# A minibinder against a SUKH-3 domain-containing protein

The target was a SUKH-3 domain-containing protein from Micromonosporaceae.

Target sequence: MDAVPEDLVGLLSSAGWAPGRRIDVLPVSEQLTAAGFEVSGAAAEFLSQYAFLSFRHEPSILLDGQRSYCWTRFDPGAVATTRDARIARRCAEIAGTSLCPVGTDGFHLTLYISPGAAFFAGKDASVFRYAPSLTALLRAMRDGVRPELIGEWMIGA

Starting binder: MSLFDRIFSLIKEPVRPFVKKYRKRKKIKGFNYEVNEAVDAYIWYLFYKIGKKLAPGLTEKEMMDLYIKNRDAIADFKEELAREAR

Structure prediction before any mutation:
């Protein structure tokens, strides 16, 4: 992963990130492997710096006049259930690359990283291309840019 | 009956007519990603609103944790809605 651009330091620092942050990824890698996922070098590198961070970002959800923030949390264990593995396999087929779950965006999207360090998202029966890099992902989240739908199937199939 | 189950039982009733109205307004057949996203937003809105009434001492983070812990039940309900839309 490249150095964090200055415009993103505030967002990441508010979540507990600092330059040089490293965590032991073995426990989370074992959890992912036990759930049937392959932890690529890109996944391991990303998780070693960013796992277990959480932060608020745009877009805000405005329902019935109530303002709420969109939360992202990079906790791959929270998205490594049997249902998640089934969905991830379908997402990988559509995306054309293997995918490792790395967390959630807005409670509803599972975030994935590819071996090429690109980010995708999925939920239920939809797959999205989110960003080609972590920097682009964080900027999209900050600026409320929606991920691009790249495929869907029938929910429950 | 868990707190999640109490809240969720109250959500299911208003969500069905919401889905029907949303699909009619948007001229969507079935249960595509746009309907699914709108349903997610509405379920979370109702979950938070009802949950704060039933358990006013819970913080937003505790409500979020409860919601995420039970995401499979929410997914099961959405699968039911999708079958009903066929």
């Amino acid at each position: 992963m490249d150095a964090v651009p200055e415009d993103l330091v505030g967002l990441l620092s508010s979540a507990g990130w600092a330059p040089g942050r490293r965590i032991d990824v073995l426990p989370v890698s074992e959890q992912l492997t036990a759930a049937g996922f392959e932890v690529s070098g890109a996944a391991a590198e990303f998780l070693s710096q960013y796992a277990f961070l959480s932060f608020r970002h745009e877009p805000s959800i405005l329902l019935d006049g109530q303002r709420s923030y969109c939360w992202t949390r990079f906790d791959p264990g929270a998205v490594a259930t049997t249902r998640d593995a089934r969905i991830a396999r379908r997402c990988a087929e559509i995306a054309g690359t293997s995918l490792c779950p790395v967390g959630t965006d807005g409670f509803h999207l599972t975030l994935y990283i590819s071996p090429g360090a690109a980010f995708f998202a999925g939920k239920d029966a939809s797959v999205f291309r989110y960003a080609p890099s972590l920097t682009a992902l964080l900027r999209a989240m900050r600026d409320g840019v929606r991920p691009e739908l790249i495929g869907e199937w029938m929910i429950g199939a | 009956m868990s707190l999640f189950d109490r809240i969720f039982s109250l959500i299911k009733e208003p969500v069905r007519p919401f889905v029907k109205k949303y699909r009619k307004r948007k001229k969507i057949k079935g249960f595509n990603y746009e309907v699914n996203e709108a349903v997610d937003a509405y379920i979370w809105y109702l979950f938070y609103k009802i949950g704060k009434k039933l358990a006013p001492g819970l913080t937003e983070k505790e409500m979020m944790d409860l919601y995420i812990k039970n995401r499979d039940a929410i997914a099961d309900f959405k699968e039911e809605l999708a079958r009903e839309a066929r």

Every structure and every change in binding described here was predicted, not measured.

## Around the target's D124 and R83

Trial 1 was N36→D/I68→W. The binder's N36 had hydrogen-bonded to target D124 and touched I155, while its I68 lay against target F107. Carrying both swaps, the design was predicted to bind far more weakly than the starting incumbent. The pose shifted, with W68 on target A78, V79 and T104, and D36 paired with target K123 but close to D124. Charge repulsion, added bulk or both could have been responsible.

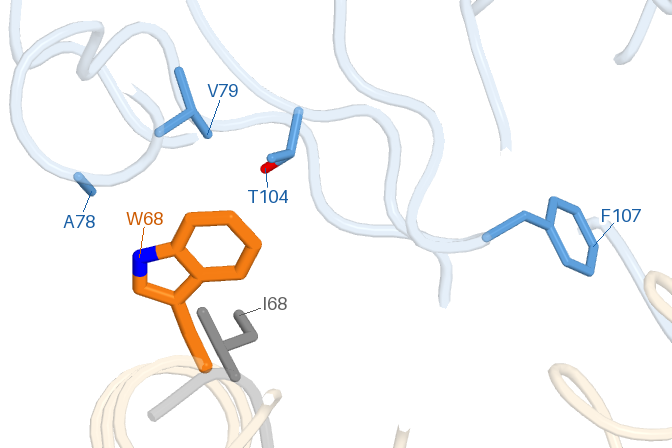
I68→W beside target A78, V79, T104 and F107, with the old side chain gray, the new one orange and target residues blue. Dashes in these pictures mark polar contacts in a single prediction; the text counts only contacts that most of the models share.

Trial 2, N36→E/Y48→S, changed the same asparagine and a binder tyrosine that only grazed target Q66. With these applied, modelled binding was reduced. E36 touched target K123 and hydrogen-bonded to the backbone of D124, while S48 found no lasting partner. An acid beside D124 was again a suspect, though the missing tyrosine may also have mattered.

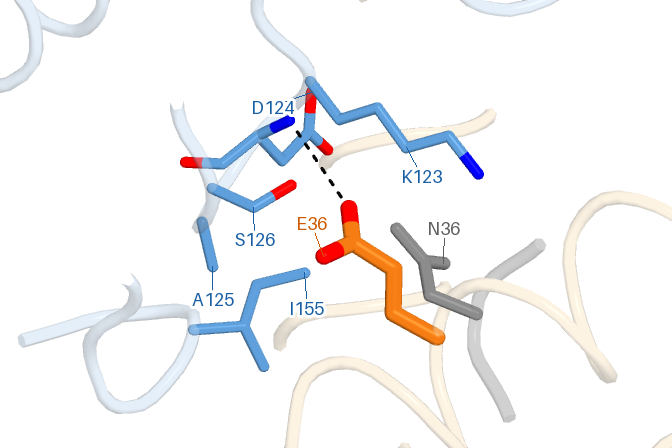
N36→E with target K123, D124, A125, S126 and I155.

Trial 3, D72→L/A75→E, altered two binder neighbours of target R83: D72 had formed a salt bridge with it, and A75 had rested against it. The variant was computed to be a far worse binder than the incumbent. It could not be placed reliably on the target, so there were no contacts to explain the loss.

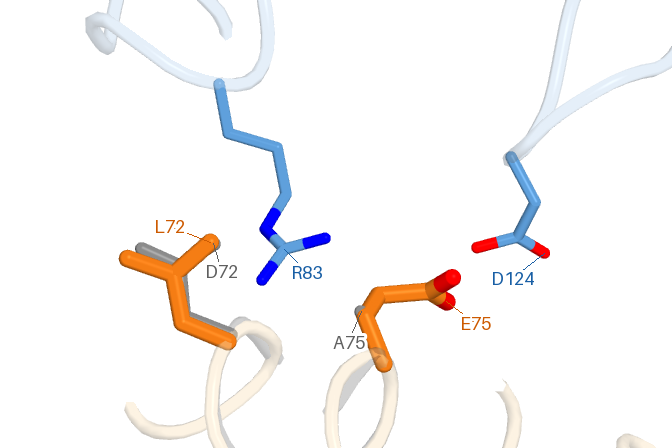
D72→L/A75→E laid onto the earlier design's pose, with target R83 and D124.

Trial 4, A82→L, enlarged a binder alanine that sat against target I155. Versus the incumbent, it was predicted to bind far worse. The leucine still reached I155, but binder E79 lost touch with target I155 and G156, and binder Y33 lost its backbone hydrogen bond to target E152. The site probably had room only for a small side chain.

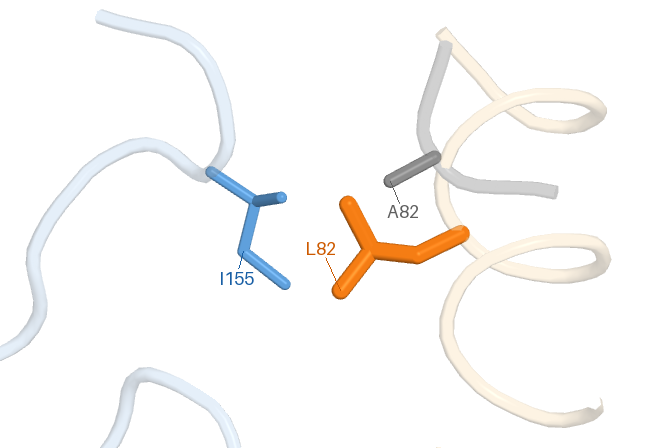
A82→L with target I155.

## Around the target's L63 and W71

Trial 5, Y45→D, replaced a binder tyrosine that lay across target L63 and D64 and hydrogen-bonded to the latter. With this swap, the binder was expected to bind about as tightly, and the incumbent stayed. D45 merely brushed target G65, Q66 and R67. New contacts, from binder E37 to target I61 and binder Y48 to target R67, may have compensated.

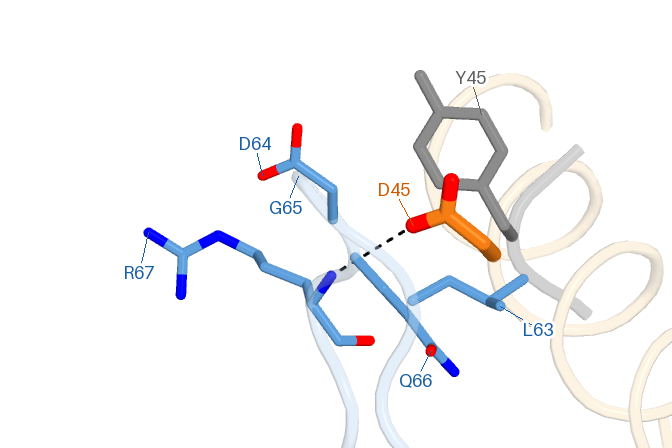
Y45→D with target L63, D64, G65, Q66 and R67.

Trial 6 was A41→I/D72→Y. The binder's A41 had touched target L63, and its D72 had paired with target R83. Together the swaps appeared inconsequential for predicted binding and were not kept. I41 met target I61, while Y72 lay against target R83, D84 and I87, hydrogen-bonding to D84. These gains perhaps offset the lost salt bridge and binder Y33's departure from target E152.

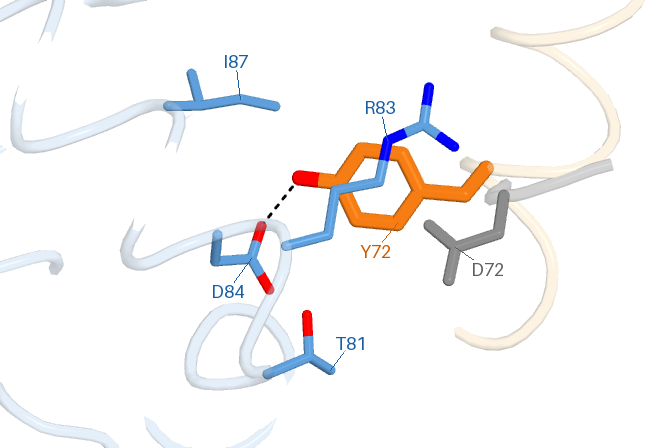
D72→Y with target T81, R83, D84 and I87.

Trial 7, M64→H, changed a binder methionine nestled against target W71 and F107. Carrying histidine, the design was predicted to be a far stronger binder, and it became the incumbent. H64 kept the contact with target W71, leaned on H108, and hydrogen-bonded to both H108 and the Y69 backbone. Binder W44 also traded target F107 for H108. The imidazole likely suited this spot because it could pack like a ring while satisfying polar groups that methionine could not.

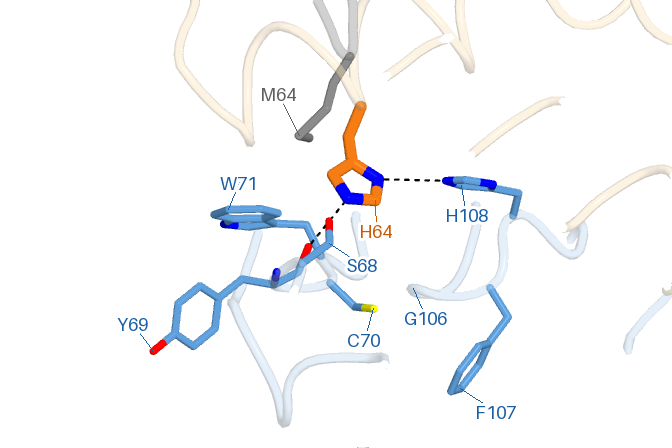
M64→H with target S68, Y69, C70, W71, G106, F107 and H108.

## The binder's third helix and the target's D84 and W71

Trial 8 applied F31→L/R71→K to the H64 design. Binder F31 had rested on target I155, and binder R71 had made a salt bridge to target D84 and a hydrogen bond to T110. With both applied, computed binding was greatly reduced. L31 scarcely reached target M154 and I155, while K71 kept target D84 and touched V79 but lost T110. This trial alone could not apportion the damage.

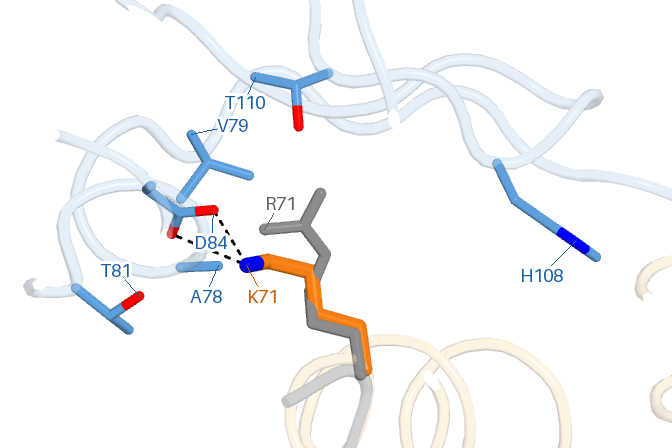
R71→K with target A78, V79, T81, D84, H108 and T110.

Trial 9, N36→Q/R71→K, combined that lysine with a longer amide in place of the binder asparagine that contacted target D124 and I155. The variant was modelled as a worse binder than the incumbent. K71 still paired with target D84, but Q36 only skimmed the surface, without the hydrogen bond to target D124. Glutamine is neutral, so any penalty at this position plausibly involved fit as well as charge.

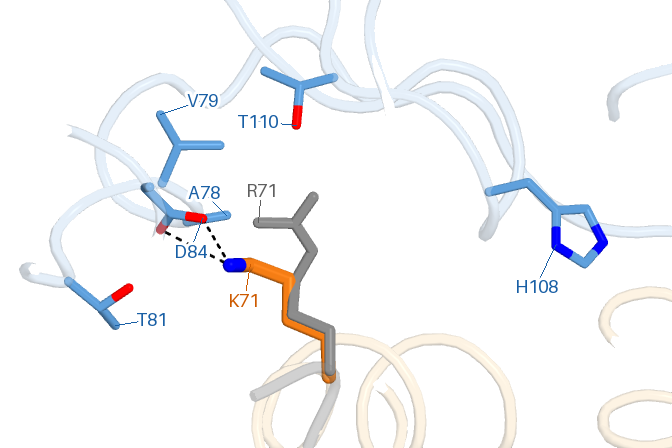
R71→K among target A78, V79, T81, D84, H108 and T110.

Trial 10, K61→N, replaced a binder lysine that lay on target W71, near the like charge of R73. Against the incumbent, it was predicted to bind worse. N61 still touched W71, but binder H64 lost its hydrogen bond to the target's Y69 backbone. The long lysine may have helped seat this part of the helix, outweighing any repulsion.

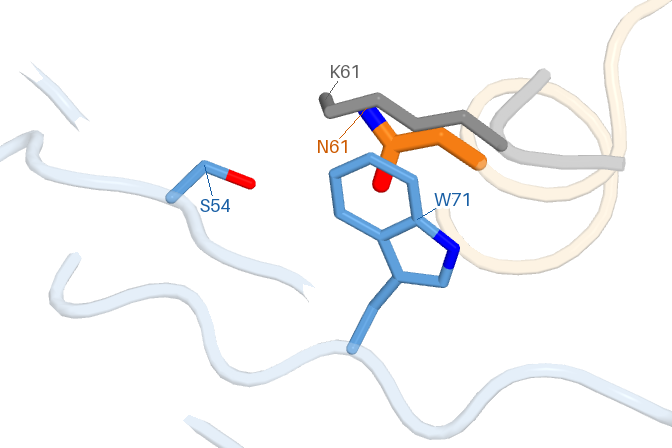
K61→N with target S54 and W71.

Trial 11 made R71→K alone, at the binder arginine that held target D84 and T110. With lysine, the binder was expected to bind about as tightly, and the arginine stayed. K71 retained the salt bridge and touched target V79, suggesting that the T110 hydrogen bond was dispensable. This pointed to F31→L and N36→Q as the likelier liabilities in trials 8 and 9, although swaps need not act independently.

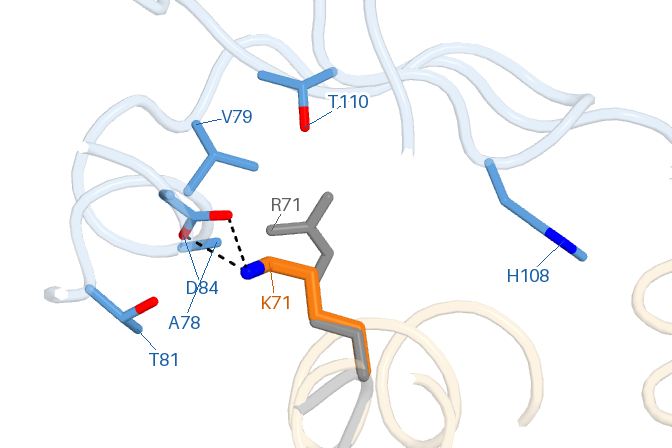
R71→K beside target A78, V79, T81, D84, H108 and T110.

Trial 12 was H64→L/A82→I. The binder's H64 had engaged target Y69, W71 and H108, and its A82 had sat against target I155. The pair appeared severely detrimental to predicted binding. No trustworthy pose emerged. Leucine cannot make histidine's side-chain hydrogen bonds, and bulk at binder position 82 had already fared badly, so either swap might have sufficed.

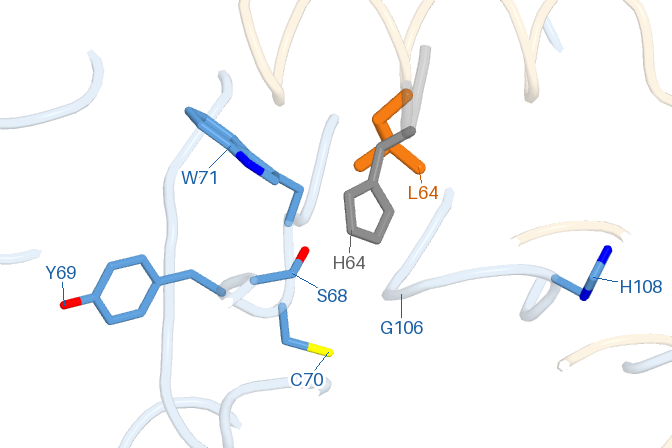
H64→L with target S68, Y69, C70, W71, G106 and H108.

## The target's C-terminal stretch and K123

Trial 13, R86→L, changed the binder's terminal arginine, which had touched target M154 and hydrogen-bonded to the I155 backbone. Carrying leucine, the design was predicted to bind much like the incumbent, and it was not adopted. L86 made no persistent contact, so the arginine's interactions were probably worth little, as is common at a chain end.

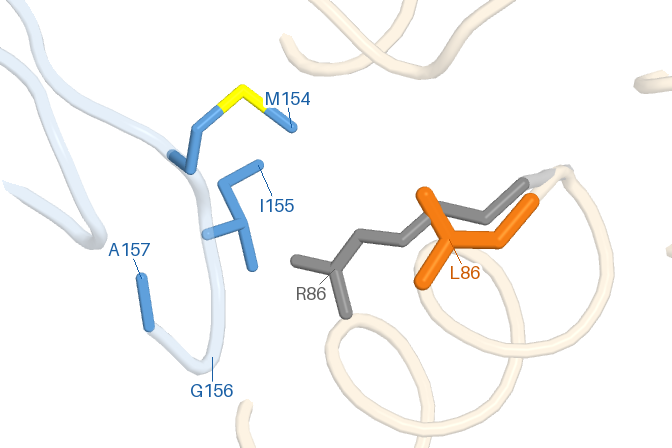
R86→L with target M154, I155, G156 and A157.

Trial 14, D40→Y, replaced a binder aspartate that paired with target K123 while sitting near the acidic D124. With this swap applied, modelled binding was reduced. Y40 lay against both residues and hydrogen-bonded to D124, but binder Y45 came away from target L63 and D64. The salt bridge may have been worth more than the repulsion cost, or the larger ring may have nudged the helix.

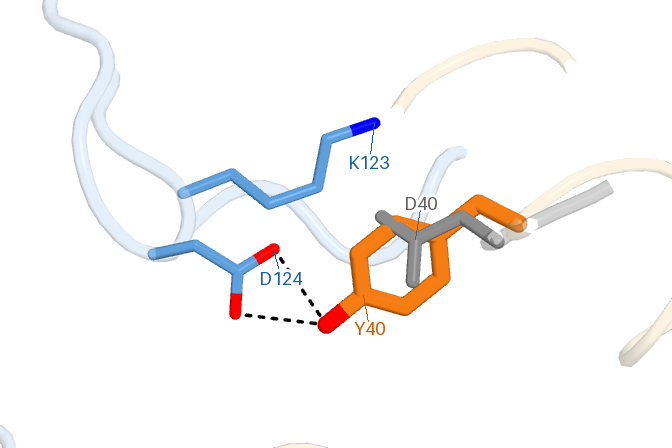
D40→Y with target K123 and D124.

Trial 15 was E37→K/L58→I. Binder E37 had formed a salt bridge with target R146, whereas L58, in a binder loop, had no stable contact with the target. The variant was computed to be a better binder than the incumbent and took its place. Neither new residue touched the target consistently, and a salt bridge had gone. The contacts therefore did not explain the gain, and neither swap could be credited alone.

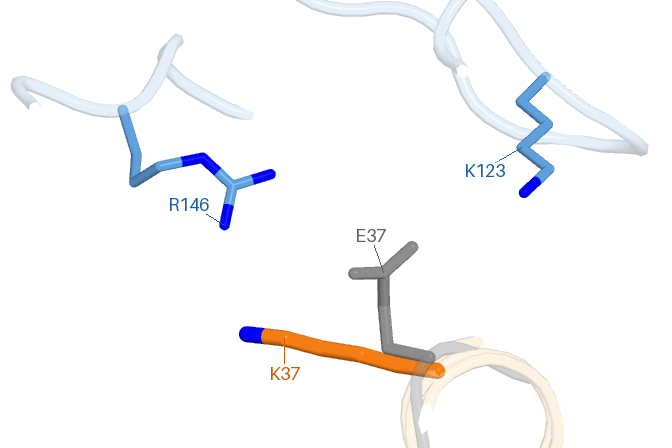
E37→K with target K123 and R146.

Trial 16 repeated R86→L on the new incumbent, where the binder's arginine only brushed target M154 and I155. Versus that design, it was predicted to bind about equally well, and it was not kept. L86 again had no regular partner, consistent with a terminus that contributed little.

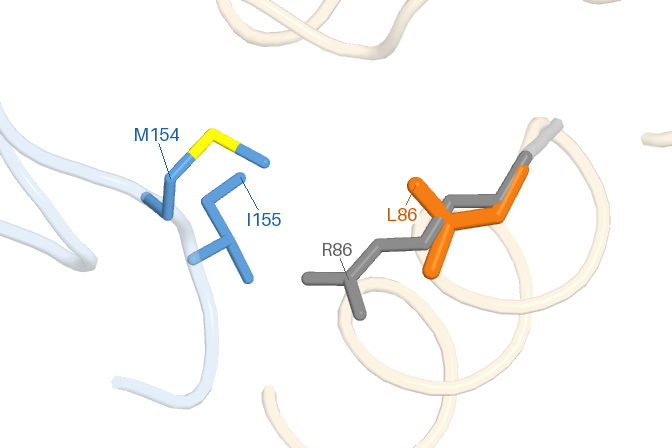
R86→L with target M154 and I155.

## The interface as a whole

The best design carried E37→K/L58→I/M64→H and was predicted to bind far better than the start, with a confidently modelled interface.

Final binder: MSLFDRIFSLIKEPVRPFVKKYRKRKKIKGFNYEVNKAVDAYIWYLFYKIGKKLAPGITEKEMHDLYIKNRDAIADFKEELAREAR

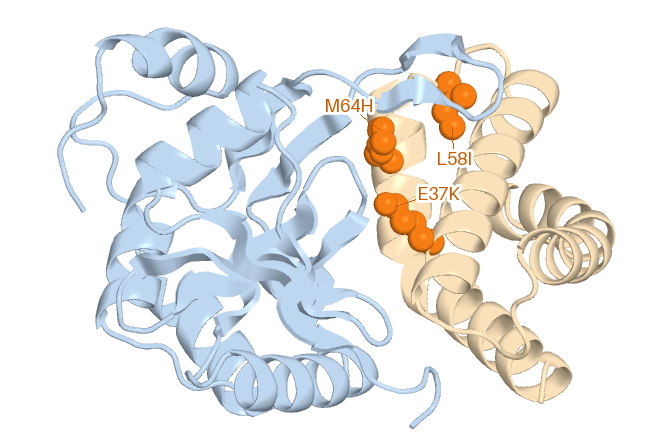
The whole final complex, with the target pale blue, the binder pale orange and the side chains changed by E37→K/L58→I/M64→H as orange spheres.

The predictions most clearly favored histidine at binder position 64, packed against target W71 and hydrogen-bonded to H108 and the Y69 backbone. Single swaps also supported three of the binder's original residues: a long lysine at 61 over target W71, an aspartate at 40 facing target K123, and a small alanine at 82 against target I155. Less directly, the results favored an aromatic ring at binder position 31 and an asparagine at 36 to bond with target D124.

At binder position 71, either arginine or lysine served target D84. The binder's D72, D76 and E79 surrounded target R83 with negative charge, though tyrosine at 72 was tolerated alongside A41→I. Binder positions 45 and 86 accepted the swaps tried, and K37 with I58 was favored as a pair for reasons that remained unclear.

The predictions argued against bulk at binder position 82, tyrosine at 40 and asparagine at 61. On the weaker evidence of paired swaps, they also discouraged an acidic or longer side chain at 36, leucine at 31 or 64, tryptophan at 68, and D72→L/A75→E beside target R83.